The target is the response regulator for gln (nitrogen regulator I, NRI) from Bacteroidota.

Target sequence: MQNELIRVMLADDDEDDRLFFKEAFDEIKIKTSVTTLNNGIELMNYLTKPDAVLPHVLFLDLNMPGKTGIDCLKEIKQIDRLKNIAIAIYSTSASDEDIEETFVQGANVYIKKPHEFSTLKNILSDVITLNWQYHTSGLNRDNFLLSI

Starting binder sequence: GKEELLEAKQIFLLAAFEFRQLLQKNTDLSESILEALYNAVKGPKEKFLEAIEKIEEEEGEDVSQFYHLFDMFDPELMKRAYERYRKKKKEKQ

A model of the two together, with the target as the first chain:
Amino acid sequence: MQNELIRVMLADDDEDDRLFFKEAFDEIKIKTSVTTLNNGIELMNYLTKPDAVLPHVLFLDLNMPGKTGIDCLKEIKQIDRLKNIAIAIYSTSASDEDIEETFVQGANVYIKKPHEFSTLKNILSDVITLNWQYHTSGLNRDNFLLSI
Amino acid sequence: GKEELLEAKQIFLLAAFEFRQLLQKNTDLSESILEALYNAVKGPKEKFLEAIEKIEEEEGEDVSQFYHLFDMFDPELMKRAYERYRKKKKEKQ
Repeated sequence: MQNELIRVMLADDDEDDRLFFKEAFDEIKIKTSVTTLNNGIELMNYLTKPDAVLPHVLFLDLNMPGKTGIDCLKEIKQIDRLKNIAIAIYSTSASDEDIEETFVQGANVYIKKPHEFSTLKNILSDVITLNWQYHTSGLNRDNFLLSI
Repeated sequence: GKEELLEAKQIFLLAAFEFRQLLQKNTDLSESILEALYNAVKGPKEKFLEAIEKIEEEEGEDVSQFYHLFDMFDPELMKRAYERYRKKKKEKQ
């Protein structure tokens, strides 16, 4: 029952998307701690610090300049300390190619960014709730346990 | 009504999420097992779509968020992605 604070991280180069994301979580009844990062380089610099507090769930924009979301996804999954972070792709587009590639690389969910705030709140609530239900049901607790 | 839509949503999302997780954890499923797992999610998928269409036609409500969720969890795309993944794993072995 503890579970009071789910650590959520977003890497996204769009300031408006970062703001909407934070505001959505402020209105969702699930207690969360939300950190945003401005790009893939900043994300990987943070995550690779040996004493970094890791997120339970990382929302990852694919279309970041320089180091892309797919680049970050691949790097995260190859680093033992990071590979069990639950990753939700958070992208403006939803091409079959991107969805399939990110699935292959280990992303847990693919989210096409909605343009309406009410839709965003509902999607984020569903994604967090679904991950919580799956991991607390005992089907795959290893990924979640590594995040505490 | 709307209660039926939300119930169909929950059943579909859970079924589709479990399907995705099983595929990501099991790199060596036979084609027949893969088809059986996919067929188990088709029912919830179709019922969710039917519920969306019914609310849209009968109540005129904005259902775009539900189509959005459907696209996010499309089991057909996950099945296709798995087949690509399985081929890649076999080539390494």

All structures and binding outcomes described here are computed predictions rather than experimental measurements.

The first trial makes the substitution M72L in the binder's third helix, where methionine rests against target I111 and I123. This is predicted to impair binding. Leucine keeps those partners and adds target V109, but binder H68 loses its hydrogen bond to the backbone of target K112, and binder Q65 leaves target T119. The branched side chain may seat the helix less well than flexible methionine does. The starting sequence remains the working design.

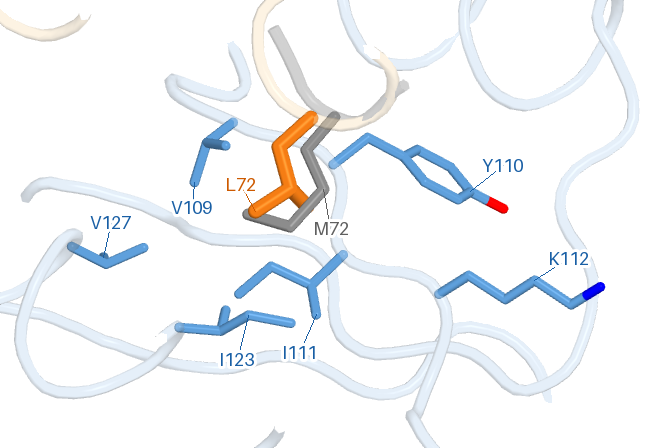
M72L near target V109, I111 and I123, with the old side chain in gray, the new one in orange and target residues in blue. In every panel, a dashed line is a polar contact in that particular model; the text follows the consensus of the predictions, so the two can differ.

The second trial combines K9Q and Q65N. Binder K9, in the first helix, forms a salt bridge with target D126, while Q65, in the third, lies against target T119 and hydrogen-bonds to N122. Computed binding goes down sharply, and the variant cannot be placed reliably on the target. Removing a charge and shortening an amide side chain could each break a polar contact, but their effects cannot be separated.

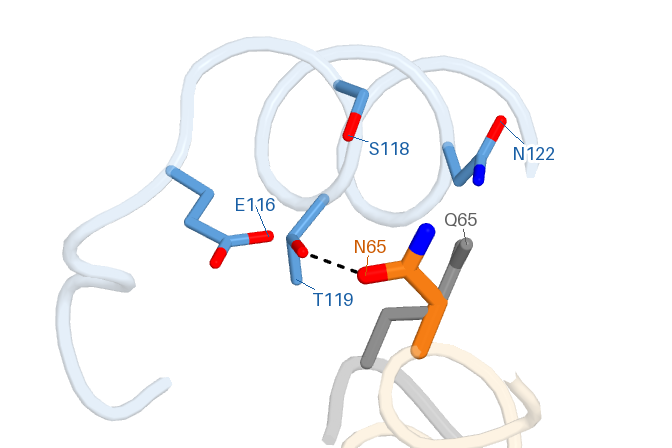
Q65N with target E116, S118, T119 and N122.

Next come S64Y and L69H, both in the third helix. Binder S64 has no consistent partner on the target, and L69 only grazes target I123 and D126. The pair is expected to reduce affinity. Y64 still finds no lasting contact, whereas H69 hydrogen-bonds to the target's K112 backbone and meets P114, T119 and I123. Binder Q65, however, loses both T119 and N122, so the new contacts may come at the expense of more useful ones.

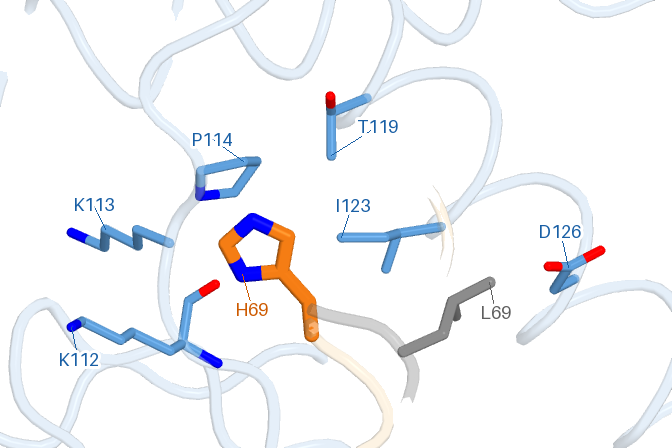
L69H with target K112, P114, T119 and I123.

The fourth trial pairs Q21D with R80Q. Binder Q21, in the first helix, leans on target Y134, and R80, in the fourth, forms salt bridges with target D96 and E100. Together the substitutions are predicted to be deleterious. D21 gains a hydrogen bond to Y134, but Q80 merely brushes E100, and the binder shifts, parting its L13 from target D126. Lost charge pairing is a plausible cause, though the aspartate may also contribute.

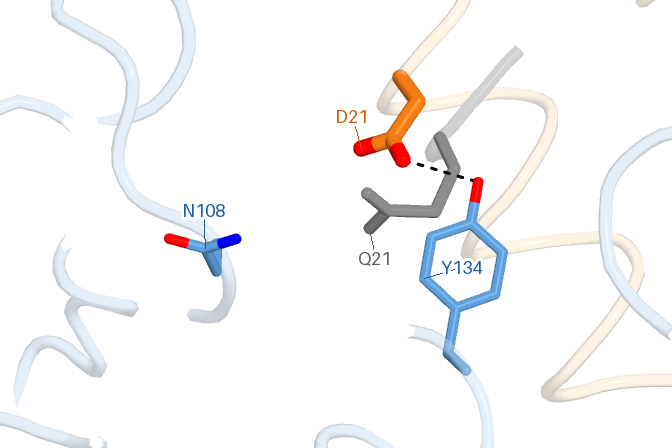
Q21D with target N108 and Y134.

Q24H replaces a first-helix glutamine that sits against target F103 and hydrogen-bonds to the backbone of F103 and A107. Computed binding goes down. Histidine retains the F103 contacts and touches target G106, but the bond to A107 is gone. A flexible amide probably matches this stretch of backbone better than a rigid ring.

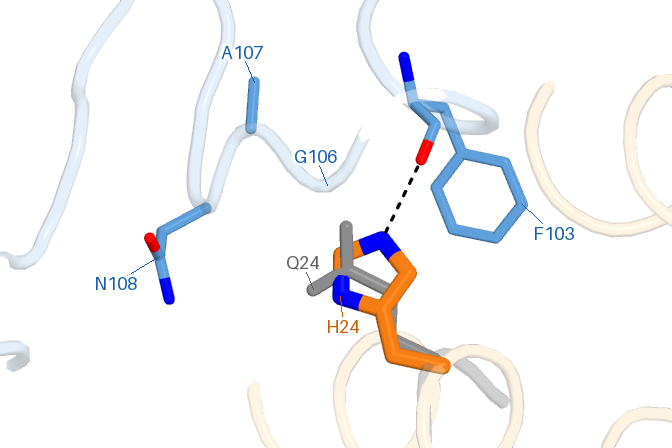
Q24H with target F103, G106 and A107.

The sixth trial, R20L, lies a turn away. Binder R20 extends across target F103, N108 and V109 and hydrogen-bonds to the backbone of A107 and N108. The substitution is predicted to impair binding. Leucine still meets F103 and N108, but it loses V109 and the hydrogen bonds, and binder H68 disengages from target K112 and P114. The site appears to benefit from arginine's combination of a long stem and a charged tip.

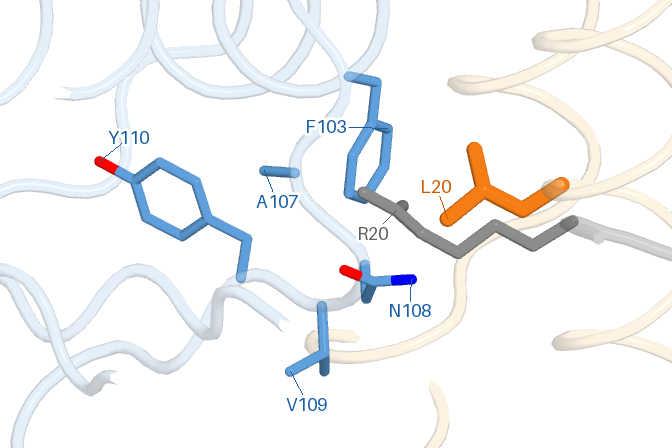
R20L with target F103, A107, N108 and V109.

The seventh trial introduces E18A and L77K. Binder E18, in the first helix, is only marginally in contact with target L139, while L77, in the fourth, rests on target D96 and I99. This combination is expected to enhance affinity. A18 nestles against target Y134 and F144, whereas K77 has no stable partner. Binder Q21, L22 and L37 also pick up target N108, N140 and F144, respectively. Exchanging a charged side chain for a methyl group may let the target's aromatic residues approach the helix, although neither substitution is tested alone. Both enter the working design.

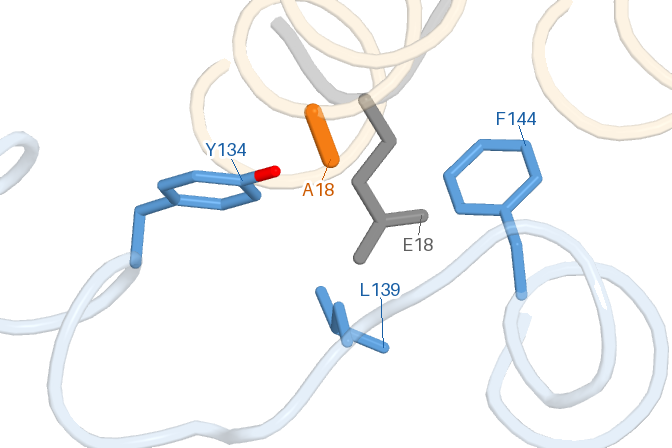
E18A with target Y134, L139 and F144.

On this background, R20N revisits the binder arginine, which still spans target F103, N108 and V109 and bonds to the A107 and N108 backbone. Computed binding falls steeply. Asparagine preserves the backbone hydrogen bonds, but of the packing partners only F103 remains. Binder Q21 also loses its packing and backbone bond with target N108, and binder F17 leaves target N131. Hydrogen bonding alone therefore seems insufficient at position 20.

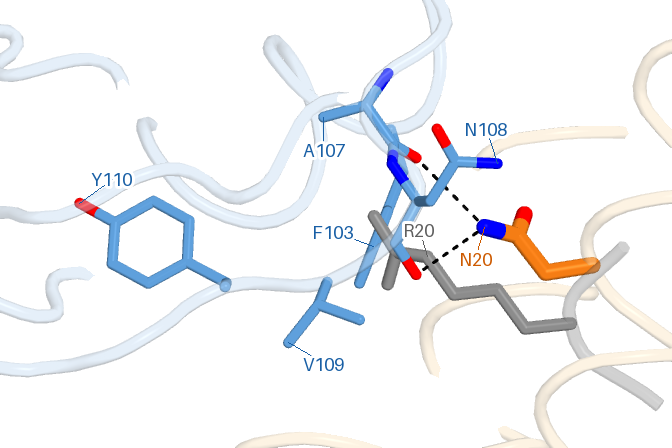
R20N with target F103, A107, N108 and V109.

The ninth trial, R20H, puts a ring in place of the same arginine beside target F103 and A107 to V109. It is predicted to be strongly deleterious. Histidine keeps the backbone bonds and the packing on F103 and N108, yet misses V109, and binder F17, A18 and Q21 each give up contacts. All the replacements tried here are shorter than arginine, lack its stable positive charge and lose V109, which suggests that reach, perhaps together with charge, is what matters.

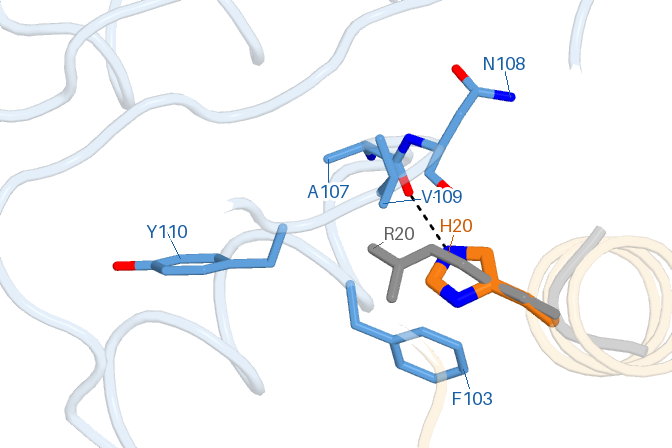
R20H with target F103, A107, N108 and V109.

A81G and Y85K are then made together in the binder's fourth helix. A81 fits against target E100 and F103, and Y85 covers target V104. Affinity is expected to be greatly reduced, and no dependable binding arrangement emerges. Glycine removes a packing methyl group and tends to loosen helices, while lysine brings a charge to a hydrophobic contact. Either change could be responsible.

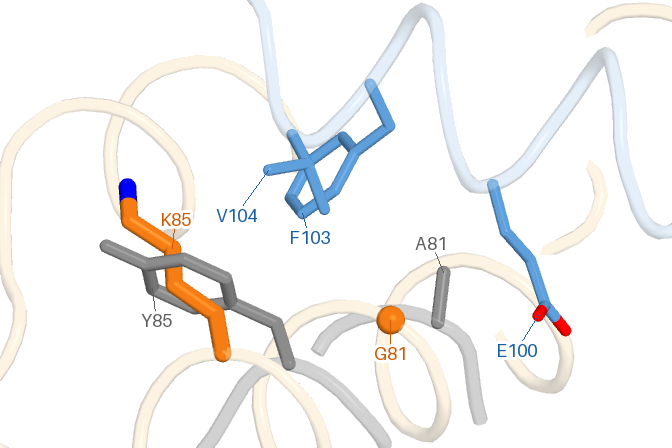
A81G and Y85K with target E100, F103 and V104.

The eleventh trial stays in that helix with M78F and K88N. Binder M78 lies against target F103, whereas K88 makes no persistent contact. The pair is predicted to impair binding severely, and the binder's position becomes uncertain. A rigid phenyl ring might crowd F103 where methionine can bend around it, but a contribution from K88N cannot be excluded.

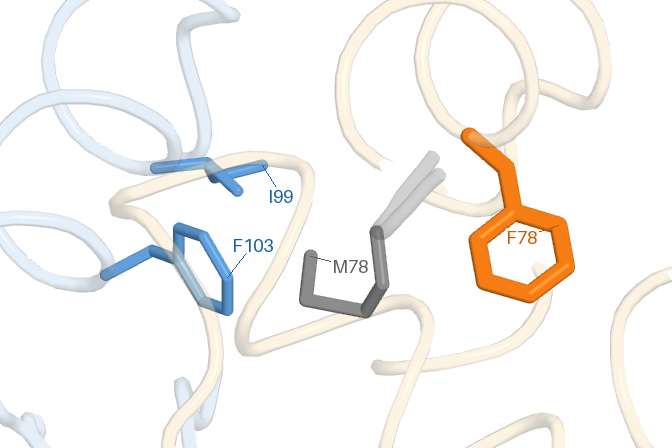
M78F, overlaid on the working design's pose, with target I99 and F103.

Q21Y alters a binder glutamine that now packs between target N108 and Y134 and hydrogen-bonds to both the side chain and backbone of N108. Computed binding goes down by a wide margin. Tyrosine contacts target Y134 and R141 but abandons N108, and the binder moves, pulling its F17 away from target L130 and N131. The pose also shifted in the variant carrying D21, so glutamine's size and neutral amide may help hold the first helix in register.

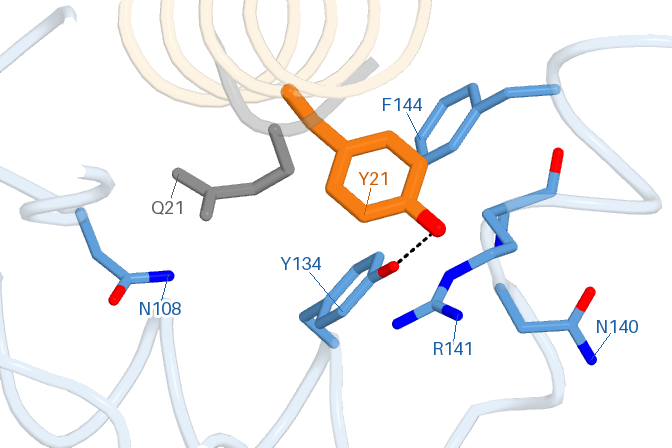
Q21Y with target N108, Y134 and R141.

The thirteenth trial, K9E, reverses the charge of the binder lysine that pairs with target D126. A large reduction in affinity is expected. Glutamate now faces another negative charge, and a new contact between binder A15 and target F144 does not compensate. Repulsion in place of attraction is the likely reason, and it suggests that the lost salt bridge also mattered in the second trial.

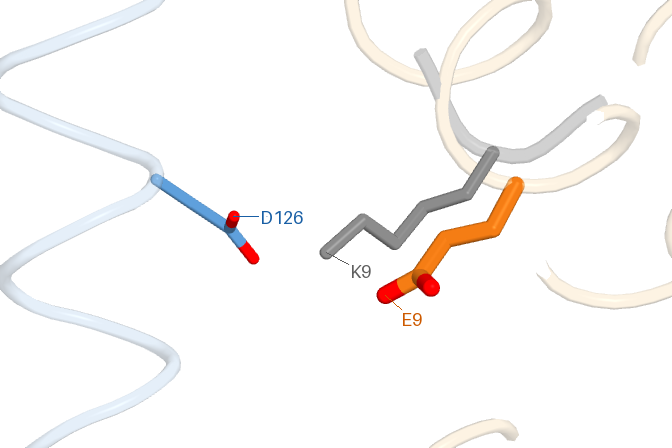
K9E with target D126.

L37M falls in the binder's second helix, where leucine touches target F144 and L145. It is predicted to improve binding. Methionine keeps the same partners, and the gains appear elsewhere: binder L14, A15 and L29 reach target Q133, I148 and R141, respectively, although binder A40 loses I148. The longer, more pliable side chain may let the target's C-terminal segment settle more closely against the binder. M37 joins A18 and K77 in the working design.

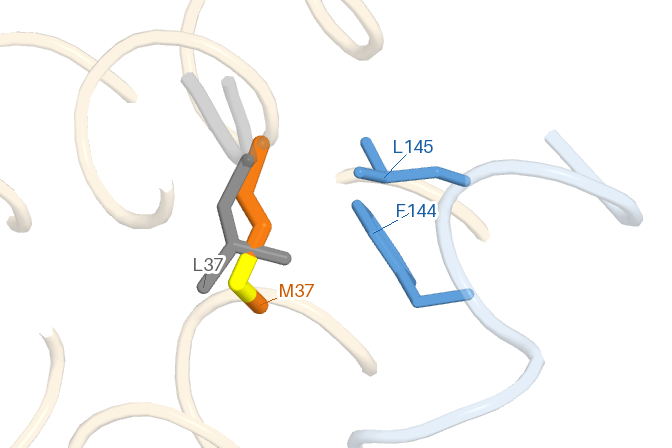
L37M with target F144 and L145.

K77I restores a hydrophobic side chain to the fourth helix, where binder K77 only skims target D96 and I99. The substitution is predicted to be roughly neutral. Isoleucine makes only a glancing contact with I99, and binder L14 loses target L139. Position 77 seems to contribute little with either residue, and the lysine is retained.

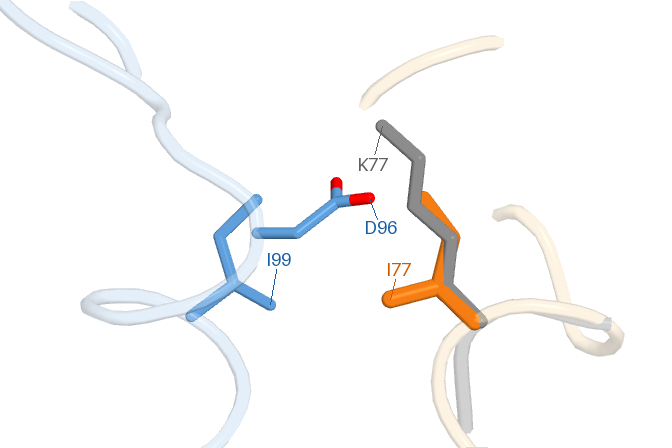
K77I with target D96 and I99.

The best design overall carries E18A, L37M and L77K. It has a confidently modelled interface and is predicted to bind far better than the starting design.

Final binder sequence: GKEELLEAKQIFLLAAFAFRQLLQKNTDLSESILEAMYNAVKGPKEKFLEAIEKIEEEEGEDVSQFYHLFDMFDPEKMKRAYERYRKKKKEKQ

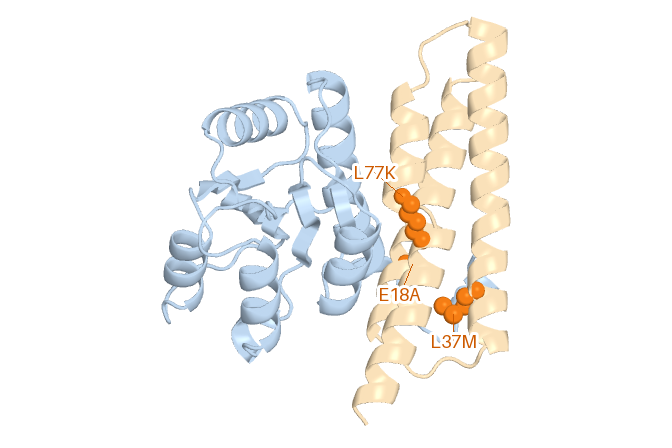
The whole final complex, with the target in pale blue, the binder in pale orange and side chains that differ from the start as orange spheres.

The predictions favor a binder whose first helix combines precise polar contacts with close hydrophobic packing. Binder position 9 needs a positive charge opposite target D126, and position 20 prefers arginine, long enough to reach target V109 while bonding to the A107 and N108 backbone. Glutamine suits position 21, beside target N108, and position 24, beside the F103 and A107 backbone. Binder L13, L14 and F17 supply nonpolar surface along target D126 to Y134, though they were not varied.

Around this core, the predictions favor flexible methionine over leucine at binder position 37, against target F144 and L145, and at position 72, against target I111 and I123. Paired substitutions give weaker support for a small residue at 18, beside target Y134 and F144, and for retaining binder Q65 near target N122 and M78, A81 and Y85 around target F103 and V104. Position 77 tolerates either lysine or isoleucine. The changes to avoid are an acid facing target D126, a shorter side chain at binder position 20, and rings in place of the glutamines at 21 and 24.